# Substitutions in an antibody against an Enterobacter tetratricopeptide repeat protein

The surface this antibody covered was a run of helices and connecting loops, where acidic side chains lay among tyrosines and small hydrophobic patches. It belonged to a tetratricopeptide repeat protein from Enterobacter cloacae, possibly just one domain of it. Every structure and outcome here was computed, with no affinity measurements behind them.

Target: MRLLFFLFIISATSCVSQPTNIDLATETNADDLYTIANMYSSGFGAPKDIGTAFKLYEKAARLGNVDAQLAVGDFYYDGTEVQRSYSKARYWYEKSARGGNAISQSNLGYMYLNGEGVSVDNKPARFWFELAVKQGDPAAECFFGV

Starting antibody Fv: VH: EVQLVESGGGLVQPGGSLRLSCAASGFFLRHYSIHWVRQAPGKGLEWVGWIRVRYGTTDYADSVKGRFTISADTSKNTAYLQMNSLRAEDTAVYYCARRRFSLGYWGQGTLVTVSS VL: DIQMTQSPSSLSASVGDRVTITCRASQDIDKELAWYQQKPGKAPKLLIYSAKKLQSGVPSRFSGSGSGTDFTLTISSLQPEDFATYYCQQDLNSRLTFGQGTKVEIK

Backbone model:
């Protein structure tokens, strides 16, 4: 069990405390980095700090965490902590989609359908939506079925 | 069909609190960002704040920071705007909107009146 | 935050007129600019996104142009249903900001 999980039990019954026992600069476990990023993003288990959350998501994404790759894509799509860049959002969504993330597959399909960061191209749009549908993503079923 | 429906507006005294709801249908709130935008009577549009629901990422306009809190409950597919320490200048119609490219889907709004 | 300045604040026009509304950003926002139409008692309606891309269902008499700091919304031949207030909004980041609005009134 990660140290942060035990700190969560304390935080859930009282005010949020900082995860002071973890050296974030040396952490190399992608899934643990993703979990810590979620704590900073939400403010549960750590003080809310979106800048720190983004840096941790980015590190987790580079280390191959598929959900963090989706998150970094969303930051570029929204223009949060970075200027909006559809090309960078598409890059990270594609990494995440190839890793099997159904939401990223749907997002990437939508980007091809609407020309977000790429030229409109229904062939890759259909390809990515079909993968997401196989995983039961309702958003992909809605777009594909139309 | 994509829909957003705000509720919870009403009359409240200065210093009071109110919670607005933004019920979403036709899409999963967890996959999107929701923005709150308000419009005082006879005035323009003012951005209030936003949430990326999956991550709980929020930010707020300086005029409401520290007094307003945006949250979401994915099990109810609903976002919330908790408004505390309300002031007369918070009187407005409050809209929630979904951002994809831009704010393409808006609710019809709910009126909040802060008056003694 | 990025400030958006619209011009004019209001204008009077007749059906059939060409109407031009301008919007200036306080910094370079590339093409990350949206235009909205709002009628009294209604929610805003997205017209244009990414400076010049027309939202589905919006009539082709609406067009957008510009990049960087200076943007224009054009209505090529004003129709009775176009009398409304128009807002620009920067989309560069998640801290969205709106212009003050331009009210288009019947002459």
């Amino acid at each position: 069990m990660r140290l942060l999980f035990f700190l969560f039990i304390i935080s859930a019954t009282s005010c949020v405390s900082q995860p002071t026992n973890i050296d974030l600069a040396t952490e190399t476990n992608a899934d643990d980095l993703y979990t810590i990023a979620n704590m900073y993003s939400s403010g549960f288990g750590a003080p809310k700090d979106i800048g720190t959350a983004f840096k941790l998501y980015e590190k987790a994404a580079r280390l191959g965490n598929v959900d963090a790759q989706l998150a970094v894509g969303d930051f570029y799509y929204d223009g949060t902590e970075v200027q909006r860049s559809y090309s960078k959002a598409r890059y990270w969504y594609e990494k995440s989609a190839r890793g099997g993330n159904a939401i990223s597959q749907s997002n990437l399909g939508y980007m091809y359908l609407n020309g977000e960061g790429v030229s409109v191209d229904n062939k890759p749009a259909r390809f990515w939506f079909e993968l997401a549908v196989k995983q039961g993503d309702p958003a992909a079923e809605c777009f594909f079925g139309v | 069909e994509v829909q957003l429906v705000e509720s919870g507006g009403g009359l409240v005294q200065p210093g009071g609190s109110l919670r607005l709801s933004c019920a979403a249908s036709g899409f999963f709130l967890r996959h999107y960002s929701i923005h709150w935008v308000r419009q005082a009577p006879g005035k323009g549009l003012e951005w209030v704040g936003w949430i990326r629901v999956r991550y709980g990422t929020t930010d707020y306009a300086d005029s409401v920071k520290g007094r307003f809190t945006i949250s979401a409950d994915t099990s109810k597919n609903t976002a919330y705007l908790q408004m505390n320490s309300l002031r007369a200048e918070d009187t407005a119609v409050y809209y929630c909107a979904r951002r994809r490219f831009s704010l393409g889907y808006w609710g019809q709004g709910t009126l909040v009146t802060v008056s003694s | 935050d990025i400030q958006m300045t619209q011009s004019p604040s209001s204008l009077s026009a007749s059906v059939g007129d060409r109407v031009t509304i301008t919007c200036r950003a306080s910094q370079d926002i590339d093409k990350e600019l949206a235009w909205y139409q709002q009628k009294p008692g209604k929610a805003p309606k997205l017209l244009i996104y990414s400076a010049k891309k027309l939202q589905s269902g919006v009539p082709s008499r609406f067009s957008g142009s510009g990049s960087g700091t200076d943007f224009t919304l054009t209505i090529s031949s004003l129709q009775p249903e176009d009398f409304a207030t128009y807002y620009c909004q920067q989309d560069l980041n998640s801290r969205l900001t709106f212009g003050q609005g331009t009210k288009v009134e019947i002459k």

Numbering runs sequentially along each chain, rather than by an antibody scheme. Antibody residues are marked heavy or light, and all others are the target's. Each step was made on the template, the best design up to that point, and compared with it.

## Step 1: Glycine in place of heavy Arg52

Glycine in place of heavy Arg52 was predicted to impair binding severely. In CDR-H2, the arginine had formed salt bridges with the target's Asp74 and Asp78. The variant could not be placed on the target with confidence, so its contacts were unknown, but the loss suggested that this charge pairing anchored the antibody. The template kept arginine.

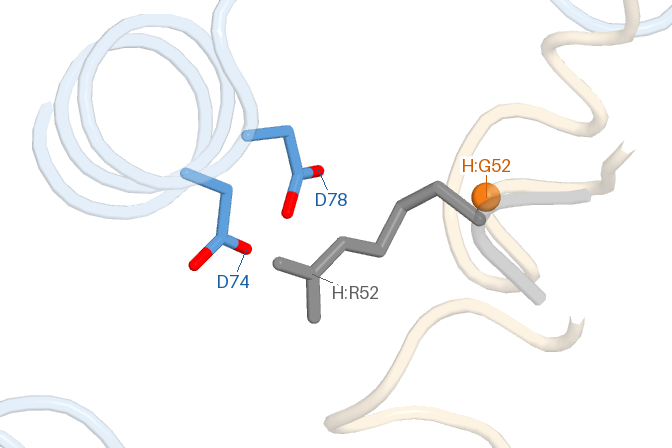
Glycine in place of heavy Arg52, laid onto the earlier pose near Asp74 and Asp78, with the old side chain gray, the new residue orange and the target's residues blue. Only one of the repeated predictions is pictured each time, with dashes for its possible hydrogen bonds; some don't hold up in repeat predictions, and the text doesn't count them.

## Step 2: Arginine in place of light Glu32

With arginine in place of light Glu32, computed binding went down. This CDR-L1 charge reversal traded a salt bridge to Arg84 for one to Glu116. The pose shifted, making some new contacts but pulling heavy Phe28 off Pro138 and heavy Trp50 off Thr80. The new pairing apparently did not repay the disturbance, and the substitution was dropped.

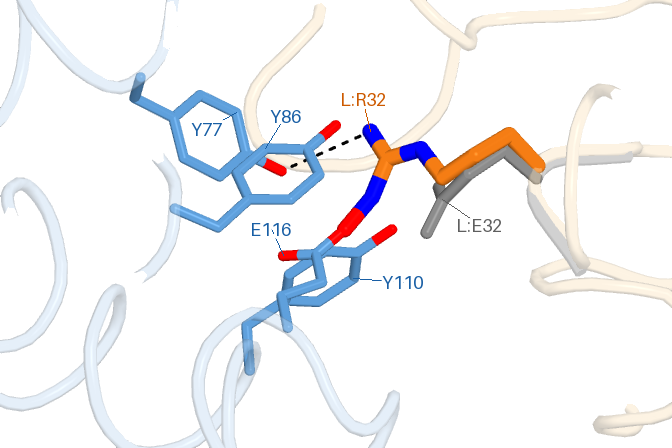
Arginine in place of light Glu32, with the old antibody laid onto the new pose near Tyr77, Tyr86, Tyr110 and Glu116.

## Step 3: Phenylalanine in place of heavy Tyr55

Phenylalanine in place of heavy Tyr55 left computed binding about level. The CDR-H2 tyrosine had rested against Ala71 and Asp74, hydrogen bonding to Asp74 and, through its backbone, to Ser41. Phenylalanine lost those bonds but lay against Tyr34, Leu70 and Ala71. Packing may have compensated for the missing hydroxyl. Tyrosine stayed.

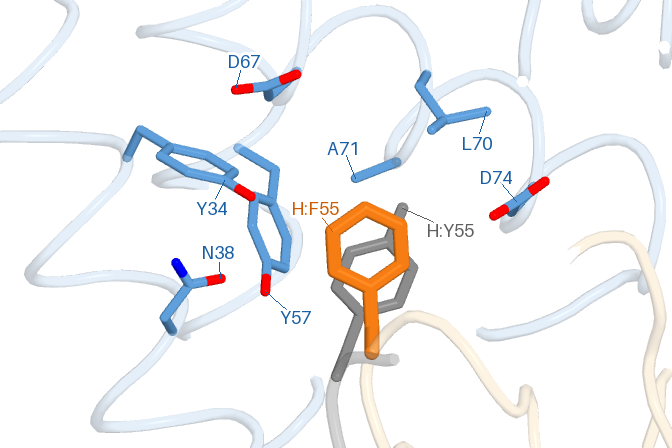
Phenylalanine in place of heavy Tyr55, shown with Tyr34, Leu70, Ala71 and Asp74.

## Step 4: Phenylalanine in place of heavy Gly56, alanine in place of light Ser94

Phenylalanine in place of heavy Gly56, together with alanine in place of light Ser94, was predicted to improve binding greatly. The new CDR-H2 ring leaned on Ser42 while the backbone kept its hydrogen bond to Lys48. In CDR-L3, alanine retained a backbone bond to Gly79 but gave up serine's bonds to Asp78 and Thr80.

Burying more surface where there had been no side chain was a plausible benefit, though neither substitution was tested alone. Both entered the template.

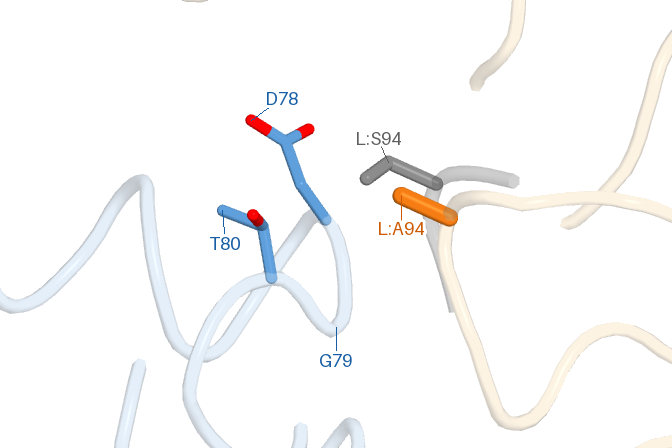
Alanine in place of light Ser94, beside Asp78, Gly79 and Thr80.

## Step 5: Tyrosine in place of light Glu32

Tyrosine in place of light Glu32 was superior by the score. The salt bridge gave way to a ring lying against Arg84 and Tyr86, with a hydrogen bond to the Tyr86 backbone. Heavy Phe101 also reached Tyr77, and light Ser50 bonded to Glu116. Given step 2, this spot seemed to suit a polar aromatic better than either charge tried. Tyrosine was carried forward.

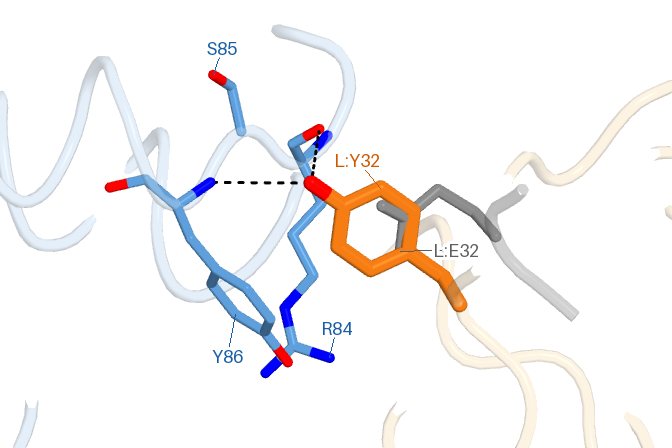
Tyrosine in place of light Glu32, next to Arg84, Ser85 and Tyr86.

## Step 6: Tryptophan in place of heavy Phe101

Tryptophan in place of heavy Phe101 was expected to hurt binding. The CDR-H3 phenylalanine had nestled among Tyr77, Tyr86, Tyr110, Asn114 and Glu116. Of these, tryptophan held only Tyr86 and Glu116, and light Tyr32, Ser50 and Lys53 lost hydrogen bonds. The larger ring probably fitted poorly, and the template was unchanged.

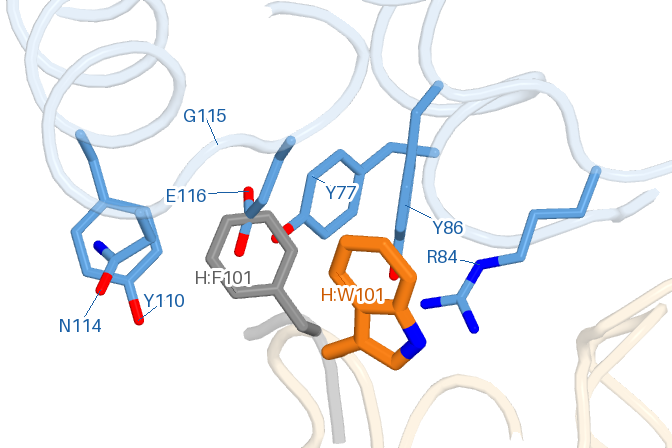
Tryptophan in place of heavy Phe101, shown with Tyr77, Tyr86, Tyr110, Asn114 and Glu116.

## Step 7: Tyrosine in place of heavy His31, asparagine in place of heavy Tyr55 and light Ala94

Computed binding fell sharply with tyrosine in place of heavy His31 and asparagine in place of both heavy Tyr55 and light Ala94. Heavy Tyr31, in CDR-H1, added contacts with Asp137 and Ala139, and light Asn94 bonded to Thr80. Heavy Asn55, however, lost touch with Ala71 and Asp74, keeping only the backbone bond to Ser41.

Since phenylalanine had been tolerated there, losing the ring was a likely culprit, though not an isolated one. All three were discarded.

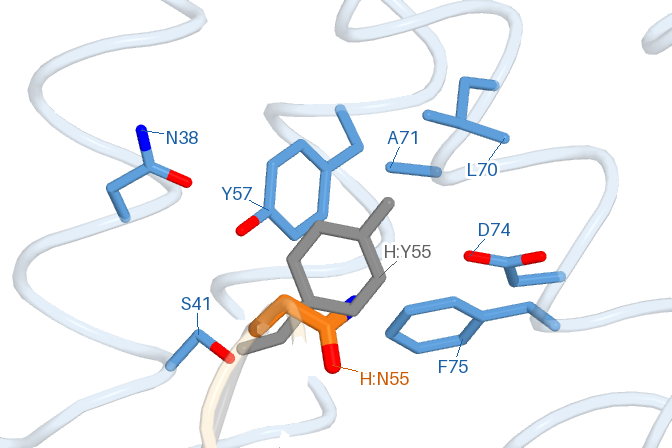
Asparagine in place of heavy Tyr55, shown with Ser41, Ala71, Asp74 and Phe75.

## Step 8: Threonine in place of heavy Ser33

Threonine in place of heavy Ser33 was inferior by the score. Either residue at this CDR-H1 position merely grazed Asp78, so the contacts did not explain the decline. Serine remained.

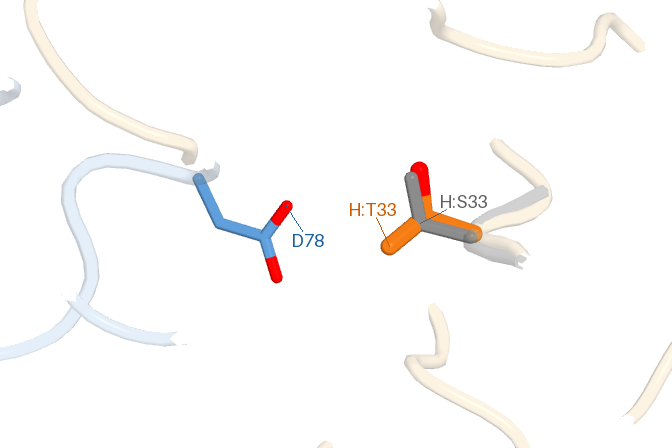
Threonine in place of heavy Ser33, near Asp78.

## Step 9: Lysine in place of heavy Arg52, histidine in place of heavy Arg100

Lysine in place of heavy Arg52, combined with histidine in place of heavy Arg100, was predicted to impair binding. Lysine paired with Asp78 but let go of Asp74. In CDR-H3, histidine still touched Tyr110 and engaged Tyr77, but the backbone bond to Arg84 disappeared.

Arginine's broad charged tip may have spanned the aspartates better than lysine's amine, although the histidine could equally have been responsible. Neither was kept.

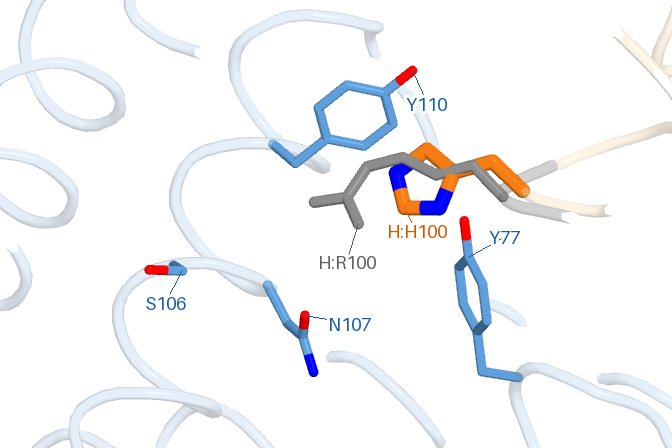
Histidine in place of heavy Arg100, shown with Tyr77, Asn107 and Tyr110.

## Step 10: Asparagine in place of heavy His31, isoleucine in place of heavy Thr57, tyrosine in place of heavy Arg99

Computed binding went up with asparagine in place of heavy His31, isoleucine in place of heavy Thr57 and tyrosine in place of heavy Arg99. Asparagine touched Ile103, as histidine had. In CDR-H2, isoleucine extended threonine's contact with Ile50 to Phe75 and Thr80, a largely hydrophobic patch.

In CDR-H3, heavy Arg99 had bonded to the Asp78 backbone but sat close to the equally positive Arg84. Tyrosine instead lay against Tyr77 and Arg84 and hydrogen bonded to Arg84 and Tyr86. Fuller packing and relief of repulsion could both have contributed, and the three joined the template together.

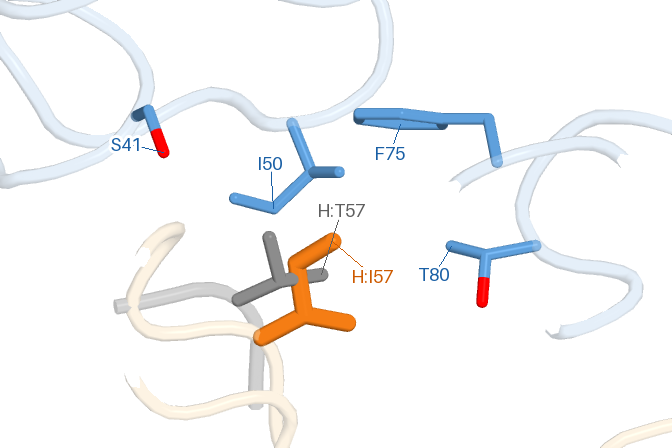
Isoleucine in place of heavy Thr57, among Ser41, Ile50, Phe75 and Thr80.

## Step 11: Tyrosine in place of heavy Arg100, glutamate in place of light Tyr49, serine in place of light Asp91

Tyrosine in place of heavy Arg100, glutamate in place of light Tyr49 and serine in place of light Asp91 were together expected to hurt binding. Heavy Tyr100 lost arginine's hydrogen bond to Tyr110 but reached Asn107 and Phe143. Light Ser91, in CDR-L3, preserved the backbone bond to Arg84.

In the framework, light Tyr49 had touched and hydrogen bonded to Asn114, whereas glutamate only brought a negative charge near Glu116. That repulsion was one reasonable suspect, and the set was rejected.

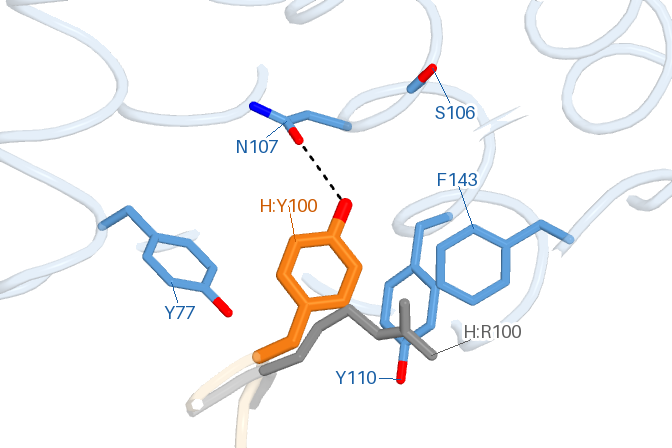
Tyrosine in place of heavy Arg100, shown with Tyr77, Asn107, Tyr110 and Phe143.

## Step 12: Asparagine in place of heavy Ile57, tyrosine in place of light Asn93, tryptophan in place of light Ala94

The variant with asparagine in place of heavy Ile57, tyrosine in place of light Asn93 and tryptophan in place of light Ala94 was inferior by the score. Heavy Asn57 bonded to Thr80 but no longer reached Phe75. In CDR-L3, light Tyr93 stayed against Gly79 but lost the backbone bond to Arg84, while light Trp94 added contact with Gly79 and Thr80. The extra bulk apparently did not offset the losses, and none was retained.

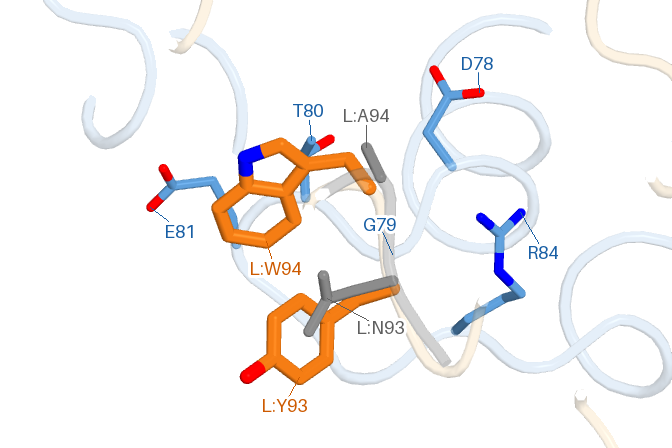
Tryptophan in place of light Ala94 and tyrosine in place of light Asn93, near Asp78, Gly79, Thr80 and Arg84.

## Step 13: Tryptophan in place of heavy Tyr99

Tryptophan in place of heavy Tyr99 sent computed binding far down. Tyrosine's contacts with Tyr77, Arg84 and Tyr86 vanished, and tryptophan found no lasting partner. Neighboring heavy Arg100 also left Tyr110. The site seemed to depend on tyrosine's size and hydroxyl, beyond simply an aromatic ring, and tyrosine stayed.

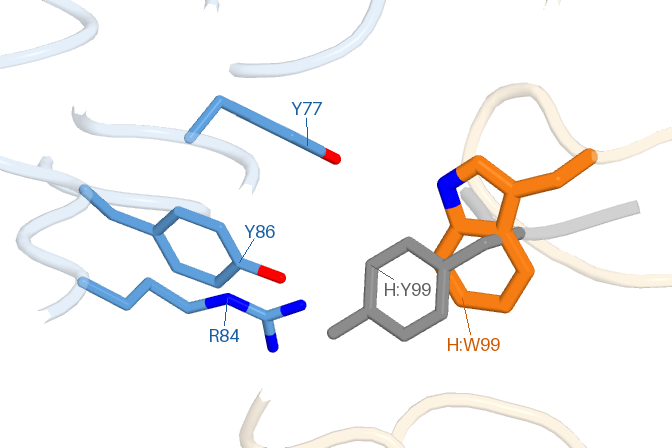
Tryptophan in place of heavy Tyr99, shown with Tyr77, Arg84 and Tyr86.

## Step 14: Valine in place of light Leu92, proline in place of light Asn93

Valine in place of light Leu92, with proline in place of light Asn93, was predicted to impair binding. Valine, like leucine, only brushed the target. Proline lost asparagine's contact with Gly79 and its backbone bond to Arg84, and heavy Tyr99 loosened from Arg84 and Tyr86. Proline's rigid backbone may have unsettled CDR-L3, though valine's share was unknown. Both were dropped.

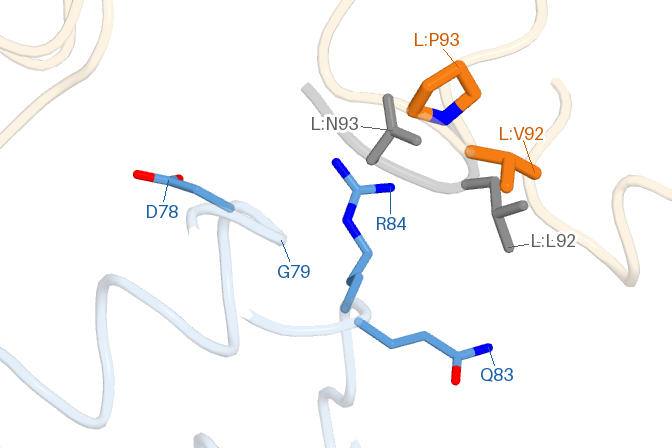
Proline in place of light Asn93 and valine in place of light Leu92, near Gly79, Gln83 and Arg84.

## The resulting design and what this surface favored

The best design came from step 10. It carried heavy Asn31, Phe56, Ile57 and Tyr99 with light Tyr32 and Ala94. Its interface was modelled with confidence, and its predicted binding was far better than at the start.

Final antibody Fv: VH: EVQLVESGGGLVQPGGSLRLSCAASGFFLRNYSIHWVRQAPGKGLEWVGWIRVRYFITDYADSVKGRFTISADTSKNTAYLQMNSLRAEDTAVYYCARYRFSLGYWGQGTLVTVSS VL: DIQMTQSPSSLSASVGDRVTITCRASQDIDKYLAWYQQKPGKAPKLLIYSAKKLQSGVPSRFSGSGSGTDFTLTISSLQPEDFATYYCQQDLNARLTFGQGTKVEIK

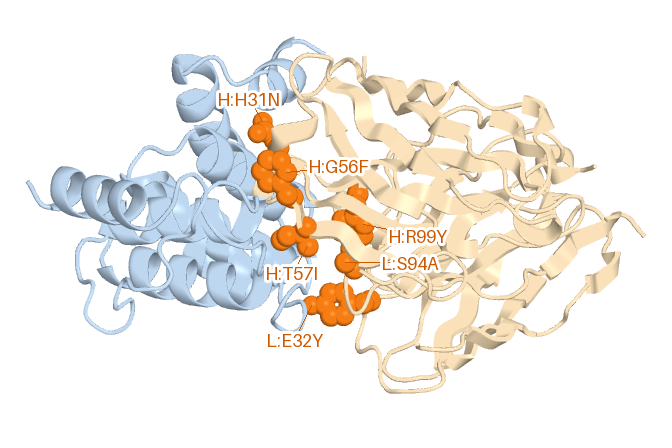
The final complex, with the target pale blue, the antibody pale orange and side chains that differ from the start as orange spheres.

In CDR-H2, the predictions favored arginine at heavy 52, facing Asp74 and Asp78, and an aromatic ring at heavy 55, against Ala71. Phenylalanine at heavy 56 and isoleucine at heavy 57 covered Ser42 and the Ile50 and Phe75 patch, though each gained only in combination.

Around Tyr77, Arg84 and Tyr86, they favored single aromatic rings: tyrosine at heavy 99 and light 32, and phenylalanine at heavy 101. Heavy Arg100 held Tyr110, light Lys31 and Lys53 complemented Glu116, and CDR-L3 met the target largely through backbone hydrogen bonds.

The predictions argued against removing heavy Arg52, tryptophan at heavy 99 or 101, arginine at light 32 and threonine at heavy 33. More tentatively, they disfavored a small polar residue at heavy 55, an acid near Glu116, and proline or added bulk in CDR-L3.